Q: The target is an acetyltransferase (GNAT) domain-containing protein from Phyllobacterium: MDADITIRRARDISDFEVAREFVSALGAWDTDINSGAGMPFHEVVAAYFGASPQDLMAKFSEDGADFFIAHIGGEAVGCVGCTDEGDGVGEVHKLYVKPQLRGKRVGLALMTTVMNAMREQGATTARLVTATYMNEAIALYRGLGFEECEPFDPVPDRITMFMQCSLVR

The starting design is a 72-residue minibinder: SVQDMTPEETKVKKKAALAELNGHVDAIYAAKMAATSSKKEIAALEVEKEAFKKKVKPALDLHVHMLKTDIN

The two are predicted to dock like this:
């Protein structure tokens, strides 16, 4: 079934309350620890380290920043944001898609939307940070023209991976 | 937000979060052990509990890192 994906710009605090739920779930993507027998790993991490909706709204309301939420049938299913890093560089943040909807469709729609927003703001390069074990995400990024690049931030470990893509045709 | 935390604030919060997570592991396995009278199964559950705890700190460290670095 090819349900329609609607992507809207997040603007008010209620939008960022939804975003907070998704951002808090980012770490739950990939481990048995998160799904173990009633282990509330995600909830505990969010309680100690989660960004508030107010903090997310402040960050993504800055000049050159944007945040988008994808919906299917009125249900929020994923998100992505971007910031202006200067010198024609835009950075992608907080790409999240609900596990049941992972594959290509929602993630591709979100990335296409955020890359277009960066182009409209004059960016010529998009960049992002990912992890070497996130194979589906990396495949999505490569399909969009991203390639591994030299670090643009301090490298905390060997699993951190930096990617960039030209936004110019 | 986590991106504005100092290294010391992060360390303090990680210690508290780890203690809470380990408490949840203890509760989960206490319930499993209470559901059986098999001494062999209880011994196996204790081994399993300790193996699970060994995974908790690395997973916490990774997820905090992902939040601080905006891993996509």
């Amino acid at each position: 079934m090819d349900a329609d994906i609607t992507i809207r710009r997040a603007r008010d605090i209620s939008d960022f309350e939804v975003a907070r739920e998704f951002v808090s779930a980012l770490g739950a993507w990939d481990t048995d620890i998160n799904s173990g027998a009633g282990m509330p790993f995600h909830e505990v991490v969010a309680a100690y380290f989660g960004a508030s909706p107010q903090d997310l709204m402040a960050k993504f309301s800055e000049d050159g920043a944007d945040f988008f939420i994808a919906h299917i049938g009125g249900e929020a299913v994923g998100c992505v944001g971007c910031t202006d890093e200067g010198d024609g560089v835009g950075e992608v943040h907080k790409l999240y898609v609900k596990p049941q909807l992972r594959g290509k469709r929602v993630g591709l729609a979100l990335m296409t939307t955020v890359m277009n927003a960066m182009r409209e703001q004059g960016a010529t390069t998009a960049r992002l940070v990912t992890a070497t074990y996130m194979n589906e995400a990396i495949a999505l990024y490569r399909g969009l023209g991203f390639e591994e690049c030299e670090p643009f931030d301090p490298v905390p470990d060997r699993i951190t991976m930096f990617m960039q893509c030209s936004l110019v045709r | 937000s986590v991106q504005d935390m100092t290294p010391e604030e992060t360390k303090v919060k990680k210690k508290a979060a780890l203690a809470e997570l380990n408490g949840h592991v203890d509760a989960i396995y206490a319930a499993k052990m209470a559901a059986t009278s098999s001494k062999k199964e209880i011994a196996a559950l204790e081994v399993e509990k300790e193996a699970f705890k060994k995974k908790v700190k690395p997973a916490l460290d990774l997820h905090v890192h992902m939040l601080k670095t905006d891993i996509n």

Where do they meet?

A: The binder's two helices cover a largely hydrophobic target patch that includes I33, M39, F41, V44, Y48 and F49. The end of helix 2 reaches the target's P156 and D157 loop, and the binder's tail hydrogen-bonds to the target around H93 and V129. All structures and binding effects here come from computational prediction, and none from measurement.

Q: The first round tries K13A in the binder. What happens?

A: Predicted binding is about the same, so the start remains the working design. In helix 1, K13 rests against target Y48 and F49 and hydrogen-bonds to the Y48 backbone. Alanine keeps only the F49 contact, but binder V2 gains a backbone hydrogen bond with F49, which may compensate.

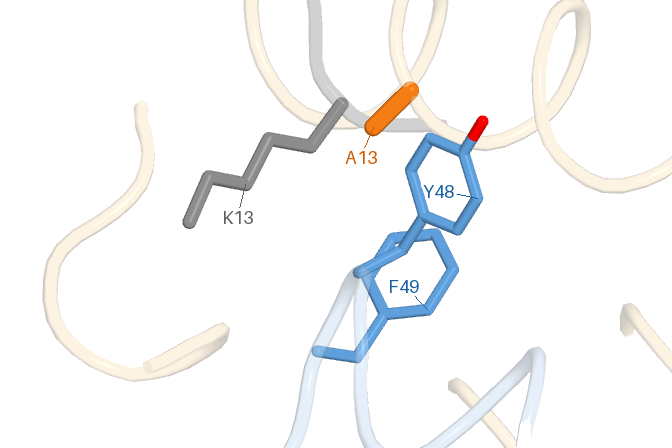
K13A is shown by target Y48 and F49, with the old side chain gray, the new one orange and target residues blue. Only one of the repeated predictions is pictured each time, with dashes for its possible hydrogen bonds; the text follows the consensus of the predictions, so the two can differ.

Q: What about H63Y + H65I, in helix 2?

A: The pair is computed to be roughly neutral and is not kept. Y63 gives up target F41 for S24 and V45, hydrogen-bonding to the S24 backbone. I65 touches target D157, but loses histidine's hydrogen bond to it and the contact with P156. Gains and losses may cancel.

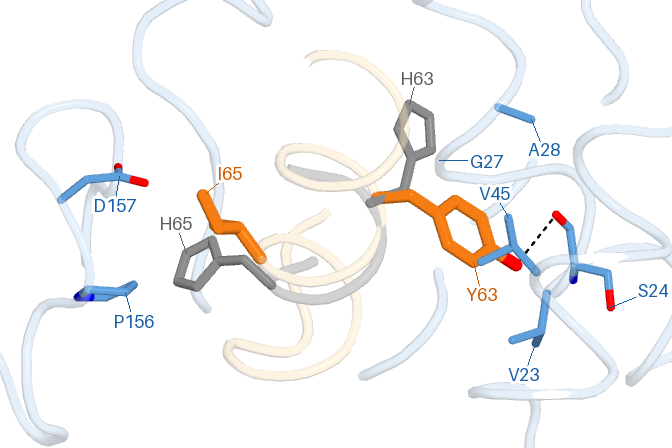
H63Y + H65I is shown with target S24, G27, V45, P156 and D157.

Q: And H65W alone?

A: It is predicted to bind better and becomes the working design. Tryptophan leaves target P156 to lie against A131, D157 and I159, while still hydrogen-bonding to D157. Its indole probably suits this spot because it offers a broad nonpolar face together with an NH donor.

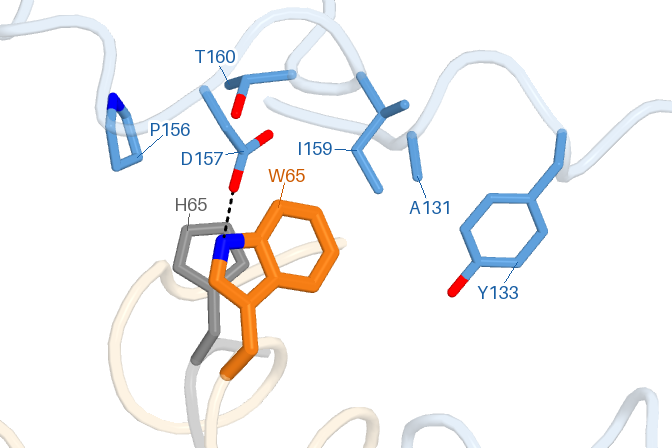
H65W is shown among target A131, P156, D157 and I159.

Q: What does A17E do in helix 1?

A: It is computed to be strongly unfavorable and is dropped. A17 sits against target Y48, and the variant cannot be reliably placed on the target, so its contacts are unknown. A longer, charged side chain likely fits poorly where a methyl group meets an aromatic ring.

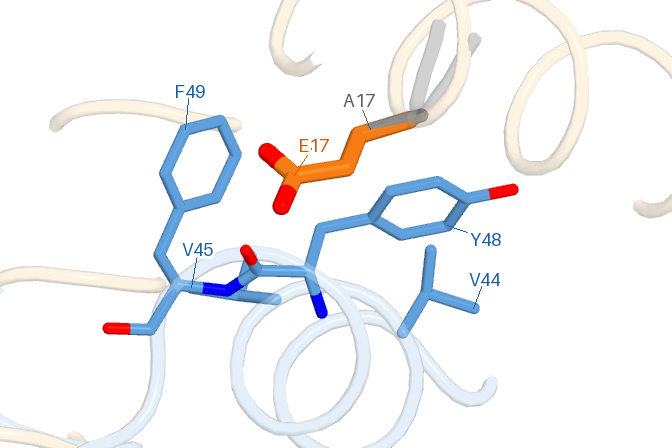
A17E is overlaid on the earlier pose, near target V44, V45, Y48 and F49.

Q: How does T10I + H63M fare?

A: This design is predicted to bind better, and both mutations join the working design. Position 10 in helix 1 only grazes target F49 with either residue. H63, which by now hydrogen-bonds to the backbone of target G27 and A28, gives way to a methionine that stays on F41 and reaches H42. Binder V2 and L67 also gain contacts with target F49. A flexible nonpolar chain may suit the F41 surface, though neither mutation is tested alone.

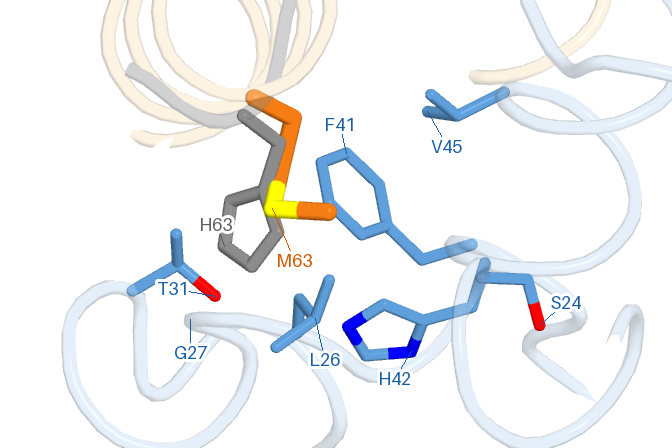
H63M is shown with target G27, F41, H42 and V45.

Q: What comes of A16I + L21V + W65T?

A: The combination is computed to be unfavorable and is set aside. In helix 1, I16 still meets target Y48, and V21 still meets M39, F41 and V44. T65 touches only target P156, losing tryptophan's broad packing and its hydrogen bond to D157. That loss is a plausible cause, but the other mutations may contribute.

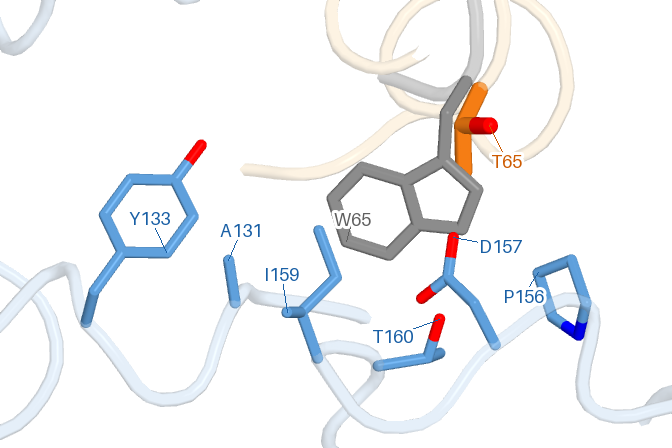
W65T is shown with target A131, P156, D157, I159 and T160.

Q: And A17V + A59V + L67Q?

A: It is predicted to bind far worse, so the working design stands. V17 keeps alanine's contact with target Y48, and V59 in helix 2 keeps T31, I33 and F41. Further along that helix, L67 leans on target F49, whereas glutamine only skims its surroundings. Lost hydrophobic packing could matter, as could valine's extra bulk and weaker helix preference.

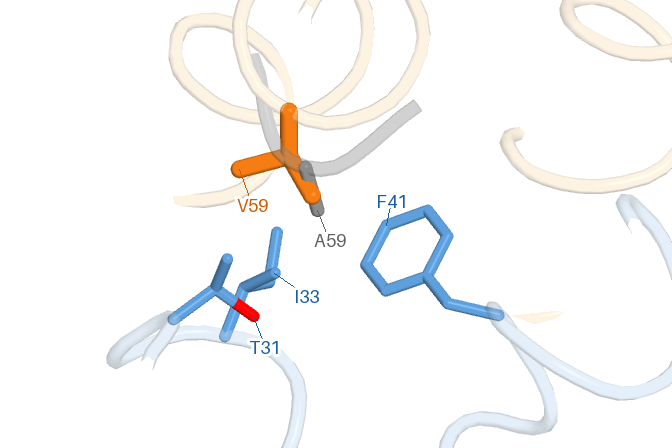
A59V is shown against target T31, I33 and F41.

Q: V2L + N72H changes both ends of the binder. With what result?

A: The pair is computed to be very unfavorable and is discarded. L2 still touches target F49 but lacks the backbone hydrogen bond to it. N72 hydrogen-bonds to the target backbone at V92, K94, L95 and V129; histidine loses the bonds to L95 and V129, despite reaching L26 and Y141. Asparagine's compact amide, both donor and acceptor, may fit this backbone in a way that a ring cannot.

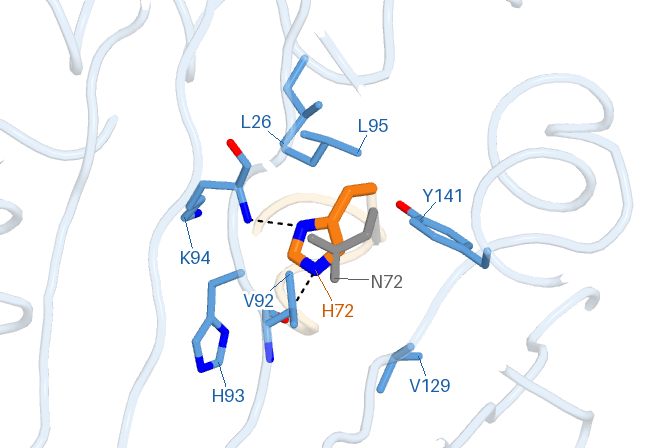
N72H is shown among target V92, H93, K94, L95, V129 and Y141.

Q: What about E20M + D70Y + N72F?

A: This variant is predicted to bind far worse, with no dependable binding arrangement, and is not kept. In the working design, E20 in helix 1 hydrogen-bonds to target Y48, while D70 in the tail hydrogen-bonds to H93 and forms a salt bridge with K94. Removing both carboxylates and the N72 amide probably strips out important polar anchors, though their shares cannot be separated.

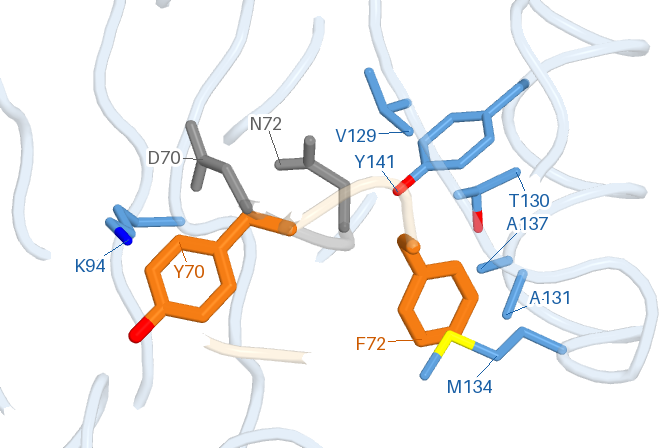
D70Y + N72F is overlaid on the earlier pose, near target K94, V129, T130 and Y141.

Q: How does Y29N in helix 1 turn out?

A: It is computed to be strongly unfavorable and is rejected. Y29 has no lasting contact with the target, and the variant's placement is uncertain, so contacts do not explain this. Tyrosine might support the binder's own fold, which asparagine, a poor helix former, could unsettle.

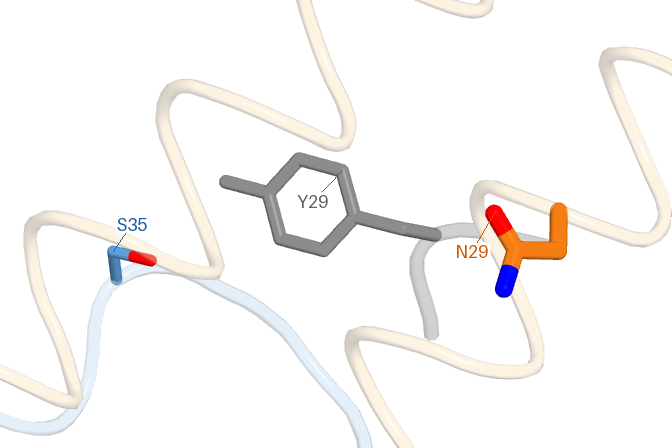
Y29N is overlaid on the earlier pose, with target S35.

Q: And K55V + D70T?

A: The design is predicted to bind far worse, and neither mutation is carried forward. Position 55 in helix 2 hardly reaches target I33 before or after. T70 loses aspartate's salt bridge with target K94 and hydrogen bond with H93, and binder V2, W65 and M66 lose contacts too. This suggests the negative charge is useful despite target E91 nearby, although K55V may share the blame.

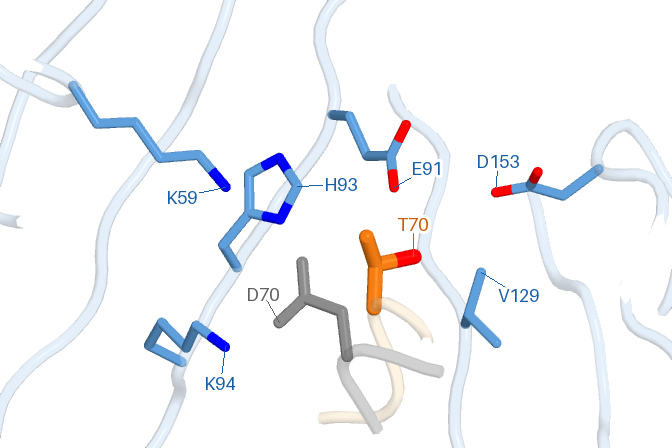
D70T is shown with target E91, H93 and K94.

Q: What does F52T do in helix 2?

A: Predicted binding hardly changes, and the working design keeps F52. The ring covers target I33 and M39, while threonine merely brushes I33. Aromatic packing here therefore seems dispensable.

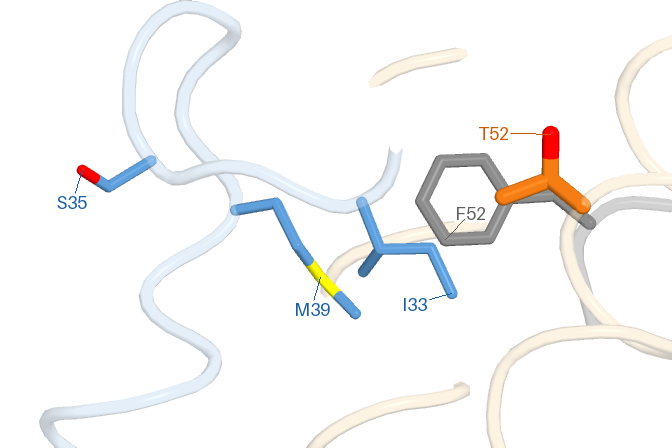
F52T is shown beside target I33, S35 and M39.

Q: How does the round with A17F + V25D + M63L go?

A: It is computed to be highly unfavorable and is dropped, with no trustworthy model of the new contacts. Phenylalanine may crowd target Y48 where alanine fits, and aspartate puts a charge where V25 in helix 1 meets nonpolar target M39. Leucine is a milder substitute for the methionine on target F41 and H42, but its own effect is unknown.

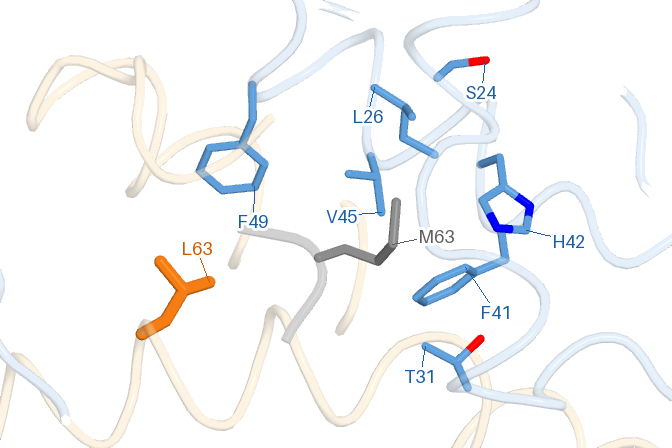
M63L is overlaid on the earlier pose, near target F41, H42 and V45.

Q: What about Q3I + K13F + M66Q?

A: This set is predicted to bind worse and is left behind. Position 3, in the opening loop, goes from no regular contact to grazing target K59. F13 adds target Y48 to lysine's contact with F49. Q66 in helix 2 keeps methionine's contact with target G27, adds W29 and hydrogen-bonds to Y133. These apparent gains do not explain the decline.

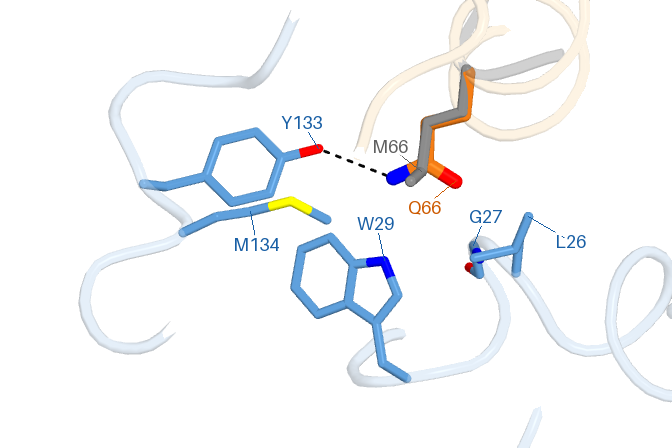
M66Q is shown with target G27, W29 and Y133.

Q: And A17V + H24K + W65I?

A: Together they are computed to be unfavorable, leaving the working design unchanged. V17 touches target F49 as well as Y48, but neighboring binder A16 loses Y48. Position 24 in helix 1 shifts from target P40 to M39 and V44. I65 keeps only a contact with target D157, without the hydrogen bond. Losing the indole again looks costly, though it is not isolated here.

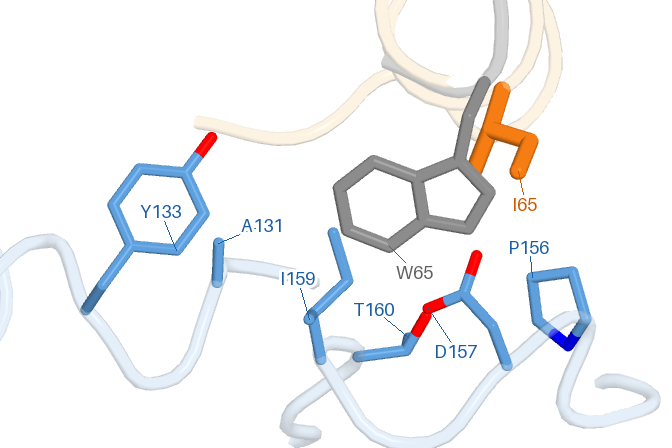
W65I is shown with target A131, D157, I159 and T160.

Q: What happens with K14E + L67W + T69K?

A: It is predicted to bind better and becomes the working design. E14 in helix 1 lies against target F49, as lysine does. W67 extends leucine's contact with F49 to target S24, V45, A46 and G50, and hydrogen-bonds to the L26 backbone. At the end of helix 2, where threonine scarcely meets the target, K69 forms salt bridges with D153 and D157 and a hydrogen bond to the V155 backbone. Fuller packing and complementary charge could both help, but no single mutation can be credited.

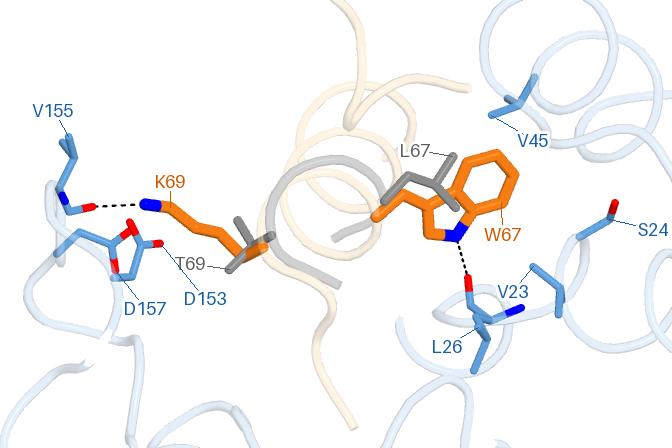
L67W + T69K is shown with target S24, L26, V45, D153, V155 and D157.

Q: Which design is best overall?

A: The one carrying T10I + K14E + H63M + W65 from H65W, along with L67W + T69K. It is predicted to bind far better than the start, and its interface is modelled with confidence.

Its sequence is: SVQDMTPEEIKVKEKAALAELNGHVDAIYAAKMAATSSKKEIAALEVEKEAFKKKVKPALDLMVWMWKKDIN

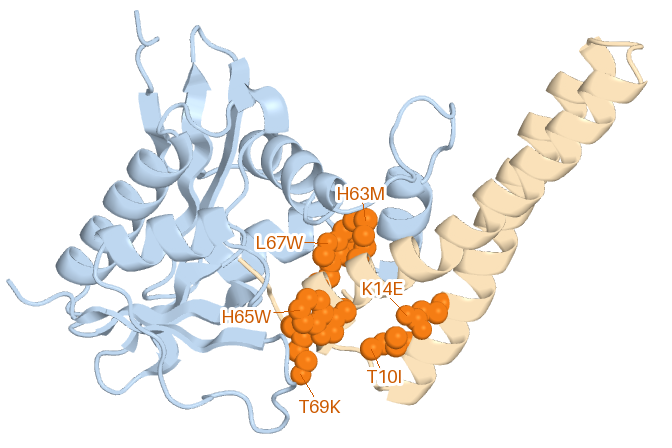
The final complex is shown with the target pale blue, the binder pale orange and side chains that differ from the start as orange spheres.

Q: So what does this target want from a binder?

A: The predictions favor a nonpolar face against the target's M39 to F49 stretch, supplied by binder A17, L21, V25, A59 and M63. Position 17 appears to need a small side chain, since every design that enlarges it is predicted to bind worse, though only glutamate is tried alone.

Near the end of helix 2, they favor large aromatics that can donate a hydrogen bond. W65 has the clearest support, while W67 and a positive K69 facing target D153 and D157 are supported as part of a group. In the tail, they favor keeping an acidic D70 beside target H93 and K94, and the small amide of N72 against the target backbone.

They argue against putting charge into the nonpolar face, swapping the tail's polar anchors for bulky rings, or assuming that a binder residue without target contacts, such as Y29, is free to change. Binder K13 and F52, by contrast, tolerate smaller side chains with little predicted effect.